A nanobody against a bacterial SCP2 domain

The nanobody covers a surface of a bacterial SCP2 domain-containing protein where helices meet a short strand. Leucine, isoleucine and methionine side chains form a hydrophobic patch there, bordered by acidic residues, lysines and an exposed phenylalanine. All the structures and outcomes here come from computation, and none has been measured.

The target sequence is: MSDLNNDIEEVIKNLKLADRKSLNNIYLQLIDEQNENIFINLDTGESIKELLHNTHSLIIKMSIQTFNELKNNEKHPEDLMFEEKIKISGDLKLLQ

The starting nanobody is: QVQLVESGGGLVQPGGSLRLSCAASGFTFRRYWMNWYRQVPGQGLEWVTSISPGGDTFYADSVKGRFTVSRDNPKSTVSLQMNSLKPEDTGVYYCMALRIFSPEDYHWGQGTQVTVSS

Residues are numbered sequentially along each chain, with no antibody numbering scheme. A script chooses the edits, always in the nanobody, and each mutant is compared with the baseline, the best design so far.

The first mutant combines D56->N in CDR2 with S102->L in CDR3. D56 forms a salt bridge with target K87, while S102 only grazes target H76 and E78. It comes out behind in the prediction, with no reliable placement on the target. Losing the charge opposite K87 is a plausible cost, though the leucine could also contribute.

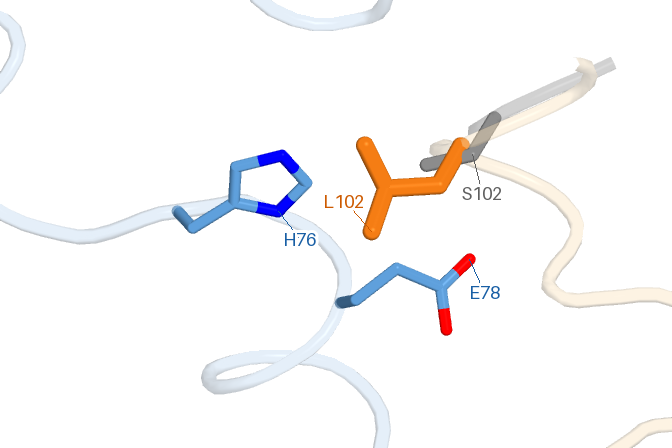
S102->L beside target H76 and E78, with the old side chain in gray, the new one in orange and target residues in blue. Throughout, dashed lines are the polar contacts of just the one model drawn; a bond that most other predictions lack is treated as absent in the text.

Next come N35->R in CDR1 and P53->M and F58->L in CDR2. Of the old residues only F58 has steady partners, target I88 and S89 on the strand. The mutant falls far behind in the prediction and its docking is uncertain. Leucine may cover the strand less well than a flat ring, or the longer side chains at 35 and 53 may crowd their surroundings.

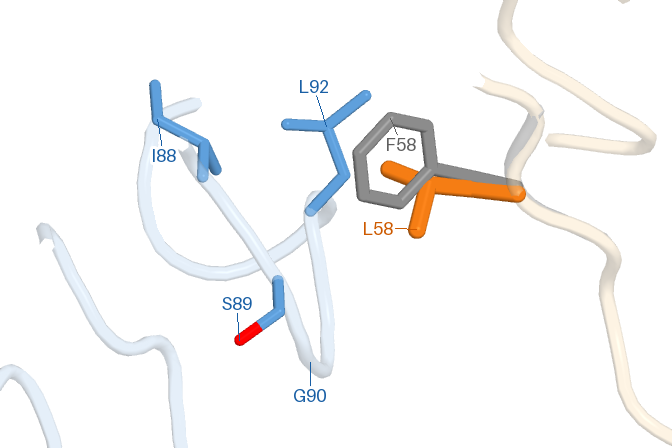
F58->L near target I88, S89, G90 and L92, with the mutant laid onto the baseline pose.

D56->T, on its own, changes the aspartate paired with target K87. The prediction puts it far behind, without a dependable pose. Threonine is neutral and cannot make a salt bridge, so the starting arrangement seems to rely on that charge pair.

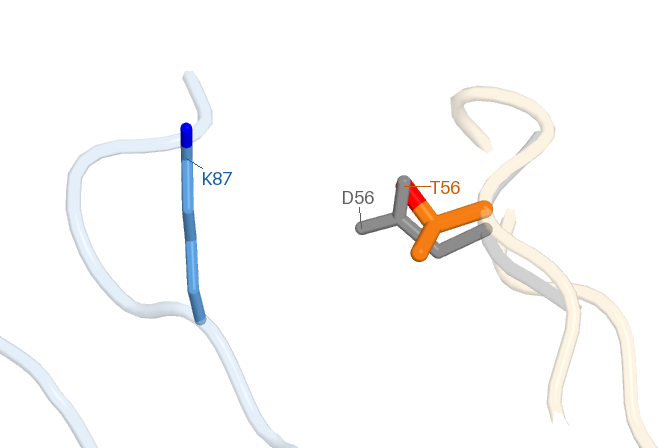
D56->T beside target K87.

F101->I alters a CDR3 residue whose ring sits among target L15, P77, E78, M81, I86 and I88, and whose backbone hydrogen-bonds to E78. This mutant comes out far behind in the prediction and finds no convincing position. Isoleucine is hydrophobic too, but it is smaller and branches near the backbone, so it probably fills this pocket poorly.

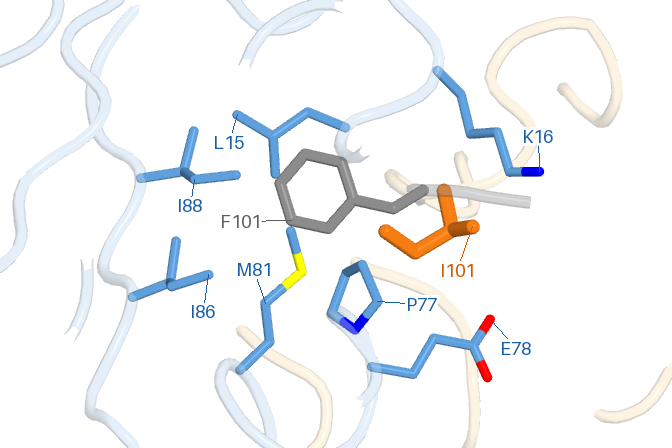
F101->I among target L15, P77, E78, M81, I86 and I88.

P53->A is paired with I100->V in CDR3. P53 has no steady partner; I100 lies against target I88 and L95 and makes a backbone hydrogen bond to target E78. The pair lands behind in the prediction, its pose unresolved. Valine may reach the hydrophobic patch less well, and alanine may loosen CDR2.

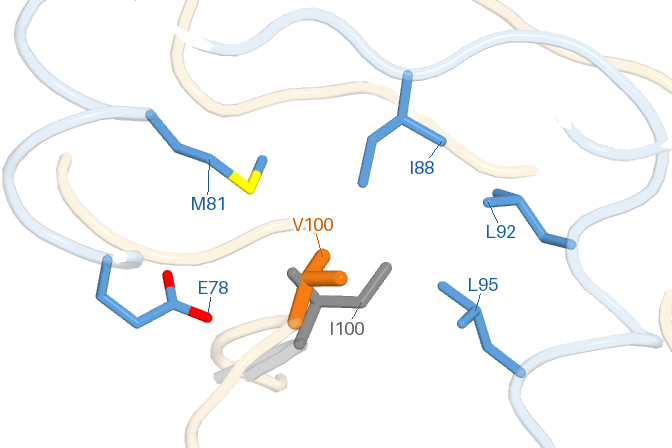
I100->V near target E78, M81, I88, L92 and L95.

I100->V now appears with F101->L, changing the neighbors that cover the target's hydrophobic patch from L15 to L95. In the prediction this comes out far behind, and no trustworthy complex emerges. Shrinking both side chains together probably leaves too little bulk against the patch.

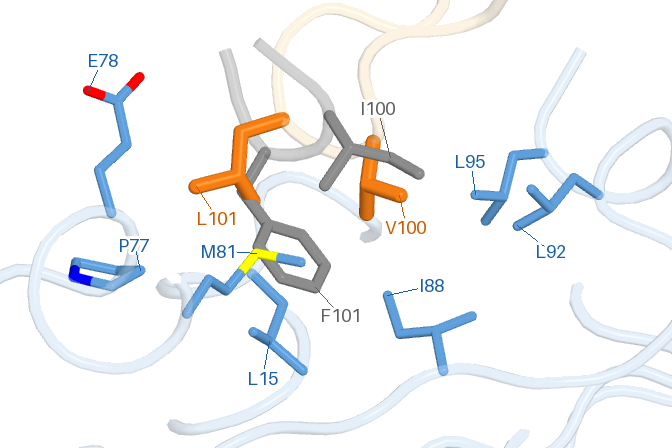
I100->V and F101->L facing target L15, P77, E78, M81, I88 and L95.

The next mutant carries P53->V, F58->M and S102->N. F58 rests on target I88 and S89, S102 brushes target H76 and E78, and P53 has no consistent contact. It ends up far behind in the prediction, with uncertain placement. Both mutants that lose the ring at 58 have fared badly, which hints that it matters, but each has other edits.

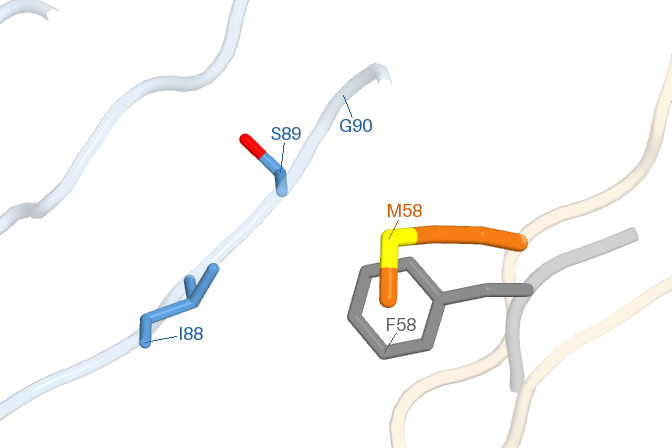
F58->M beside target I88, S89 and G90.

R30->E reverses the charge of a CDR1 residue lying against target F82, and F101->Y adds a hydroxyl to the ring in the pocket by target L15 and M81. The prediction leaves this mutant far behind and cannot dock it with confidence. The hydroxyl may be costly to bury, and glutamate may be unwelcome near the target's acidic border.

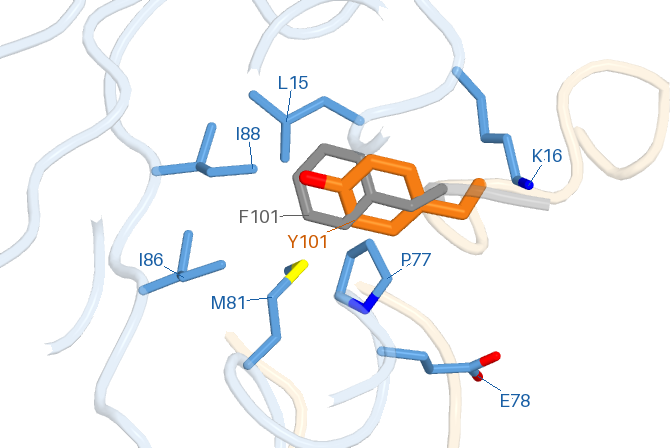
F101->Y among target L15, P77, E78, M81, I86 and I88.

F101->Y is also tried with S50->W in CDR2 and S102->K. Flanking the pocket that F101 fills, S50 just reaches target L92 and S102 skims target H76 and E78. This combination comes out far behind in the prediction, with no settled pose. Besides the tyrosine, a tryptophan may be too bulky for the space a serine occupied.

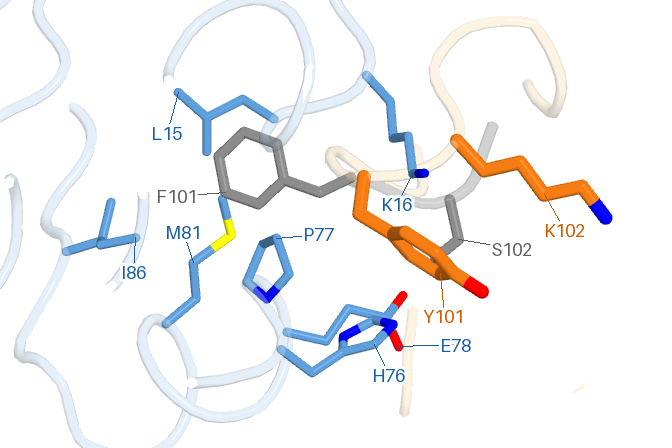
F101->Y and S102->K near target L15, H76, P77, E78 and M81.

I100->E and S102->H replace the isoleucine against target I88 and L95 and the serine close to target H76 and E78. The mutant trails far behind in the prediction, and its position is unreliable. A carboxylate at 100 would face hydrophobic side chains and the like charge of E78, a likely penalty.

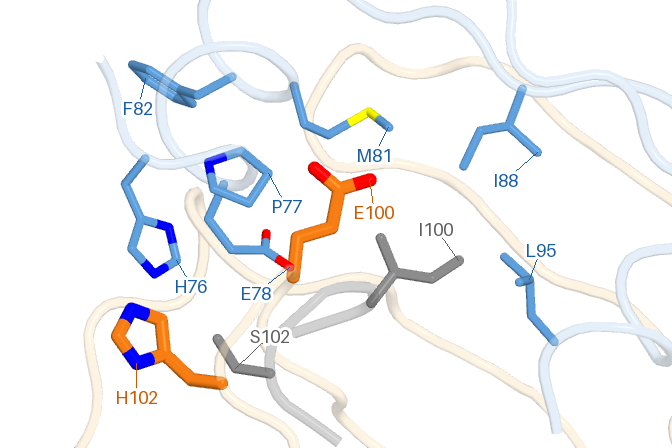
I100->E and S102->H near target H76, E78, I88 and L95, with the mutant laid onto the baseline pose.

Then come R31->Y in CDR1, P53->I and F101->V. R31 forms a salt bridge with target D79 and leans on target F82, P53 has no steady partner, and F101 fills the pocket. The result is far behind in the prediction, without a credible pose. Giving up both a charge pair and much of the pocket filling could account for that.

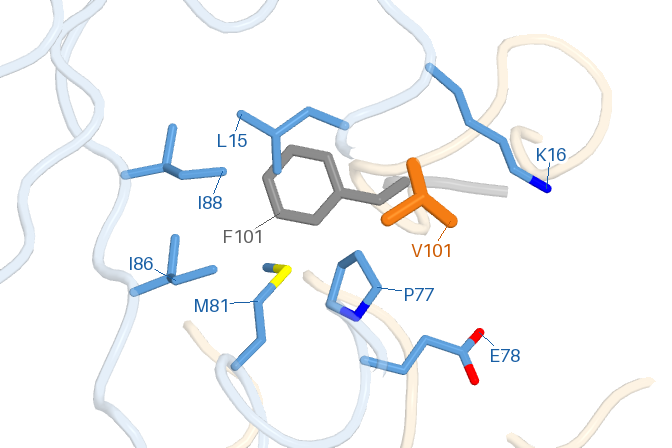
F101->V among target L15, P77, E78, M81, I86 and I88.

R31->N, S50->K and F101->Y change the partner of target D79, the serine by target L92 and the pocket ring. They come out far behind in the prediction, again with doubtful docking. Asparagine cannot keep the salt bridge, and lysine brings charge near a leucine. Every mutant with Y101 has done poorly, but none tests it alone.

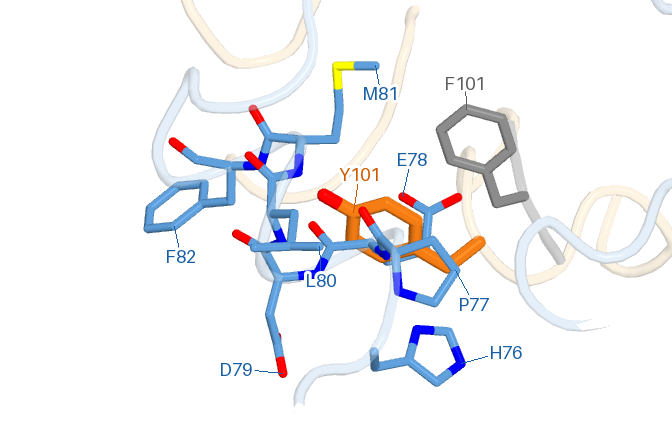
F101->Y near target P77, E78, D79, M81 and F82, with the mutant laid onto the baseline pose.

L98->F, I100->Y and S102->D all fall in CDR3. L98 has no steady contact, I100 touches target E78, I88 and L95, and S102 lightly meets target H76 and E78. This mutant comes out ahead in the prediction and becomes the baseline. The pose shifts: F98 meets target L95, Y100 lies along target K16, H76, P77 and E78, and D102 rests against K16. F101 gains target L17 but loses P77 and its backbone bond to E78, and the D56 bridge to target K87 disappears. The added rings probably cover more surface, and aspartate suits a lysine neighbor, though no single edit can be credited.

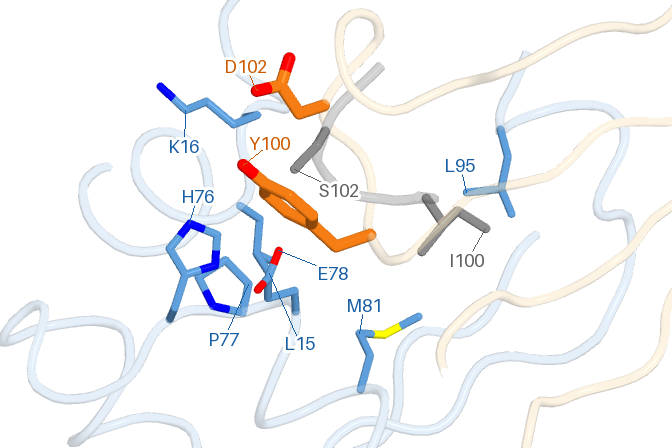
I100->Y and S102->D near target K16, H76, P77 and E78.

On this baseline, R30->K accompanies D56->T. R30 now only brushes target F82, and D56 sits near the like charge of target E84. The prediction places the mutant behind. K30 keeps the faint F82 contact and T56 hydrogen-bonds to E84, while nanobody W33 loses target L92. Replacing a repulsion with a hydrogen bond looks favorable, so the cost may lie with the lysine or the lost packing.

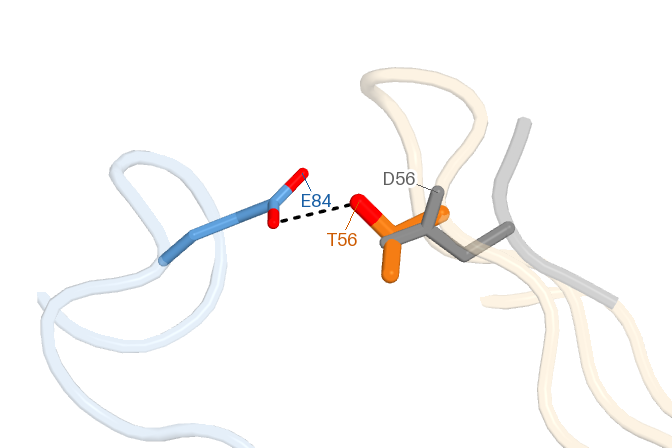
D56->T beside target E84.

F101->L is tested alone, where the ring now touches target L15, L17, I60, M81, I88 and L95. It comes out behind in the prediction. Leucine keeps the rest but no longer reaches L15 or L17; nanobody F98 picks up M81, and W33 again loses target L92. In this pose the smaller side chain seems to leave part of the pocket unfilled.

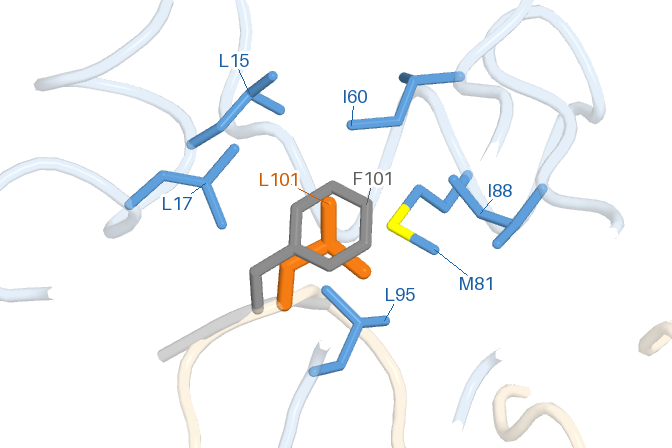
F101->L among target L15, L17, I60, M81, I88 and L95.

N35->T and P53->S change an asparagine with no steady partner and a proline now lying against target F82. The pair moves ahead in the prediction and is carried forward. T35 still has no regular contact, S53 only grazes F82, and F101 loses target M81. The contacts do not explain the gain, which might arise from how the nanobody's own loops settle.

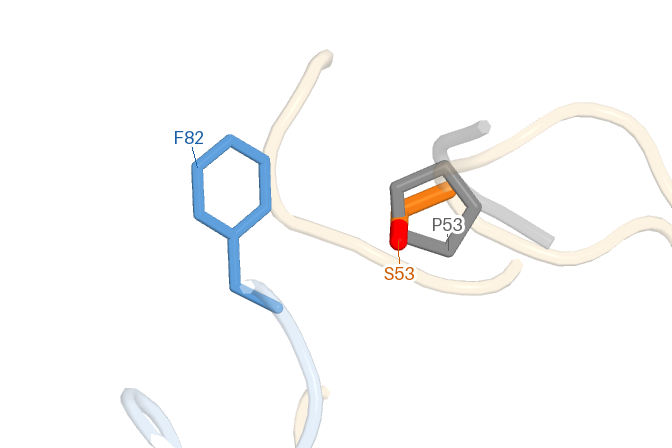
P53->S beside target F82.

The next mutant has R30->Y, F101->W and, in CDR3, Y106->M. R30 skims target F82, F101 fills the pocket from target L15 to L95, and Y106 hydrogen-bonds to the backbone of L95. It comes out behind in the prediction. In a shifted pose, Y30 lies against F82 and W101 hydrogen-bonds to the L15 backbone, but M106 has no steady partner and R31 loses its bridge to target D79. The lost polar contacts may outweigh what the larger rings add.

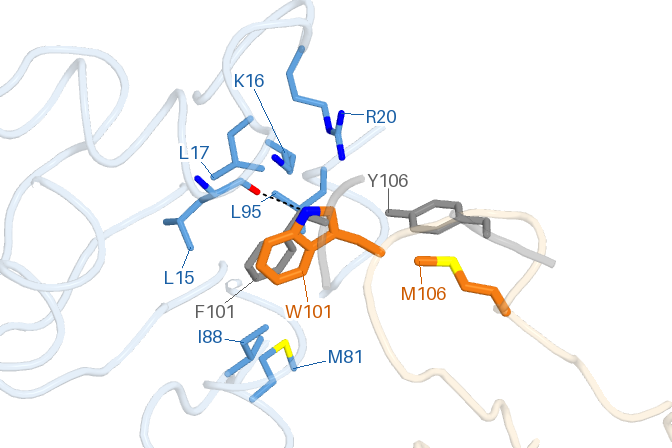
F101->W and Y106->M near target L15, L17, M81, I88 and L95.

D56->T and F101->L are now combined on the baseline containing T35 and S53. Here D56 has no steady contact, and F101 touches target L15, L17, I60, I88 and L95. The mutant comes out ahead in the prediction, and both edits are kept. The pose moves again: T56 hydrogen-bonds to target E84, and L101 retains I60, I88 and L95. Nanobody W33 gains target K87 and a bond to the target M81 backbone, and framework Y37 bonds to target D91, while W47 loses target L92 and K93. Each edit featured in earlier setbacks, so their value probably depends on context. With no K87 bridge left to lose, and new hydrogen bonds forming, a smaller residue at 101 may be affordable.

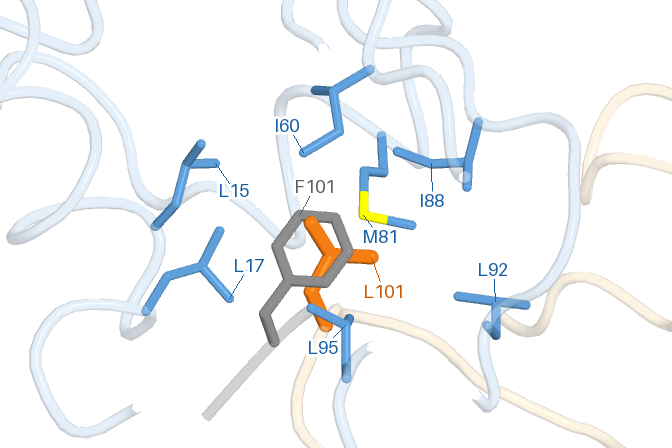
F101->L among target L15, L17, I60, M81, I88 and L95.

E104->P changes a CDR3 glutamate that has no steady partner. The prediction puts it ahead, and it becomes the baseline. P104 rests on target L95, which F98 also reaches, and W47 bonds to the backbone of target G90. Meanwhile W33 loses its bond to target M81, F98 loses target I88 and L101 loses target I60. Proline probably helps by offering a nonpolar surface to the leucine and stiffening the loop.

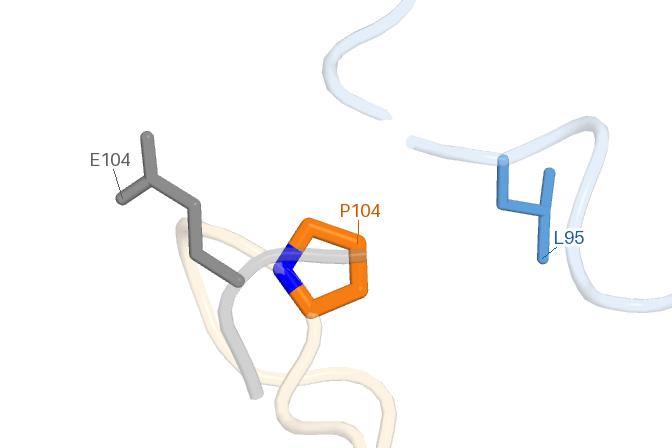
E104->P beside target L95, with the earlier nanobody laid onto the new pose.

This last mutant is the best overall, far ahead of the start in the prediction and with a confidently modelled interface. It carries N35->T, P53->S, D56->T, L98->F, I100->Y, F101->L, S102->D and E104->P.

Its sequence is: QVQLVESGGGLVQPGGSLRLSCAASGFTFRRYWMTWYRQVPGQGLEWVTSISSGGTTFYADSVKGRFTVSRDNPKSTVSLQMNSLKPEDTGVYYCMAFRYLDPPDYHWGQGTQVTVSS

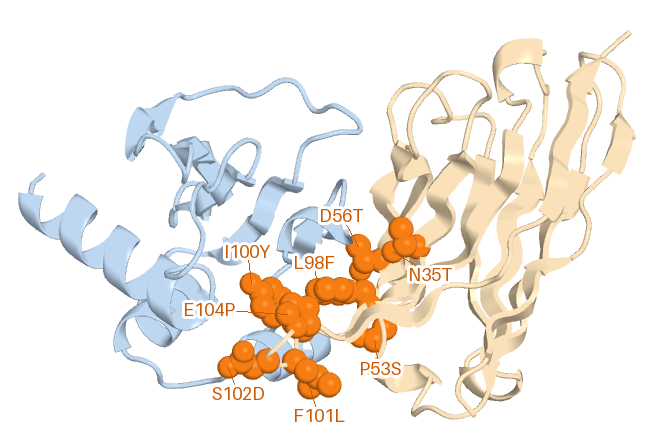
The final complex, with the target in pale blue, the nanobody in pale orange and side chains that differ from the start as orange spheres.

The predictions favor aromatic bulk from CDR3 in the target's hydrophobic patch. In the final model it is Y100 that sits among target L15, P77, M81, I88 and L95 and bonds to the L15 backbone, while L101 lies against target E78. F98 covers target M81, L92 and L95, with a nonpolar P104 beside it. W33 and F58 lay their rings along the target strand, and Y37, W47 and Y106 add packing and hydrogen bonds between target G90 and Q96.

Around the patch, the favored design matches the target's charges. R31 and R99 pair with the acidic edge at target E78 and D79, D102 lies by target K16, and the small neutral hydroxyls of S52 and T56 bond to target E84. The predictions argue against putting a charge at 100, dropping the arginine at 31 or the rings at 58 and 106, and crowding position 50, although those edits were only tried in combination. Shrinking 101 or neutralizing 56 is disfavored while the one fills the pocket and the other pairs with target K87, and is worth retesting once the modelled pose has moved.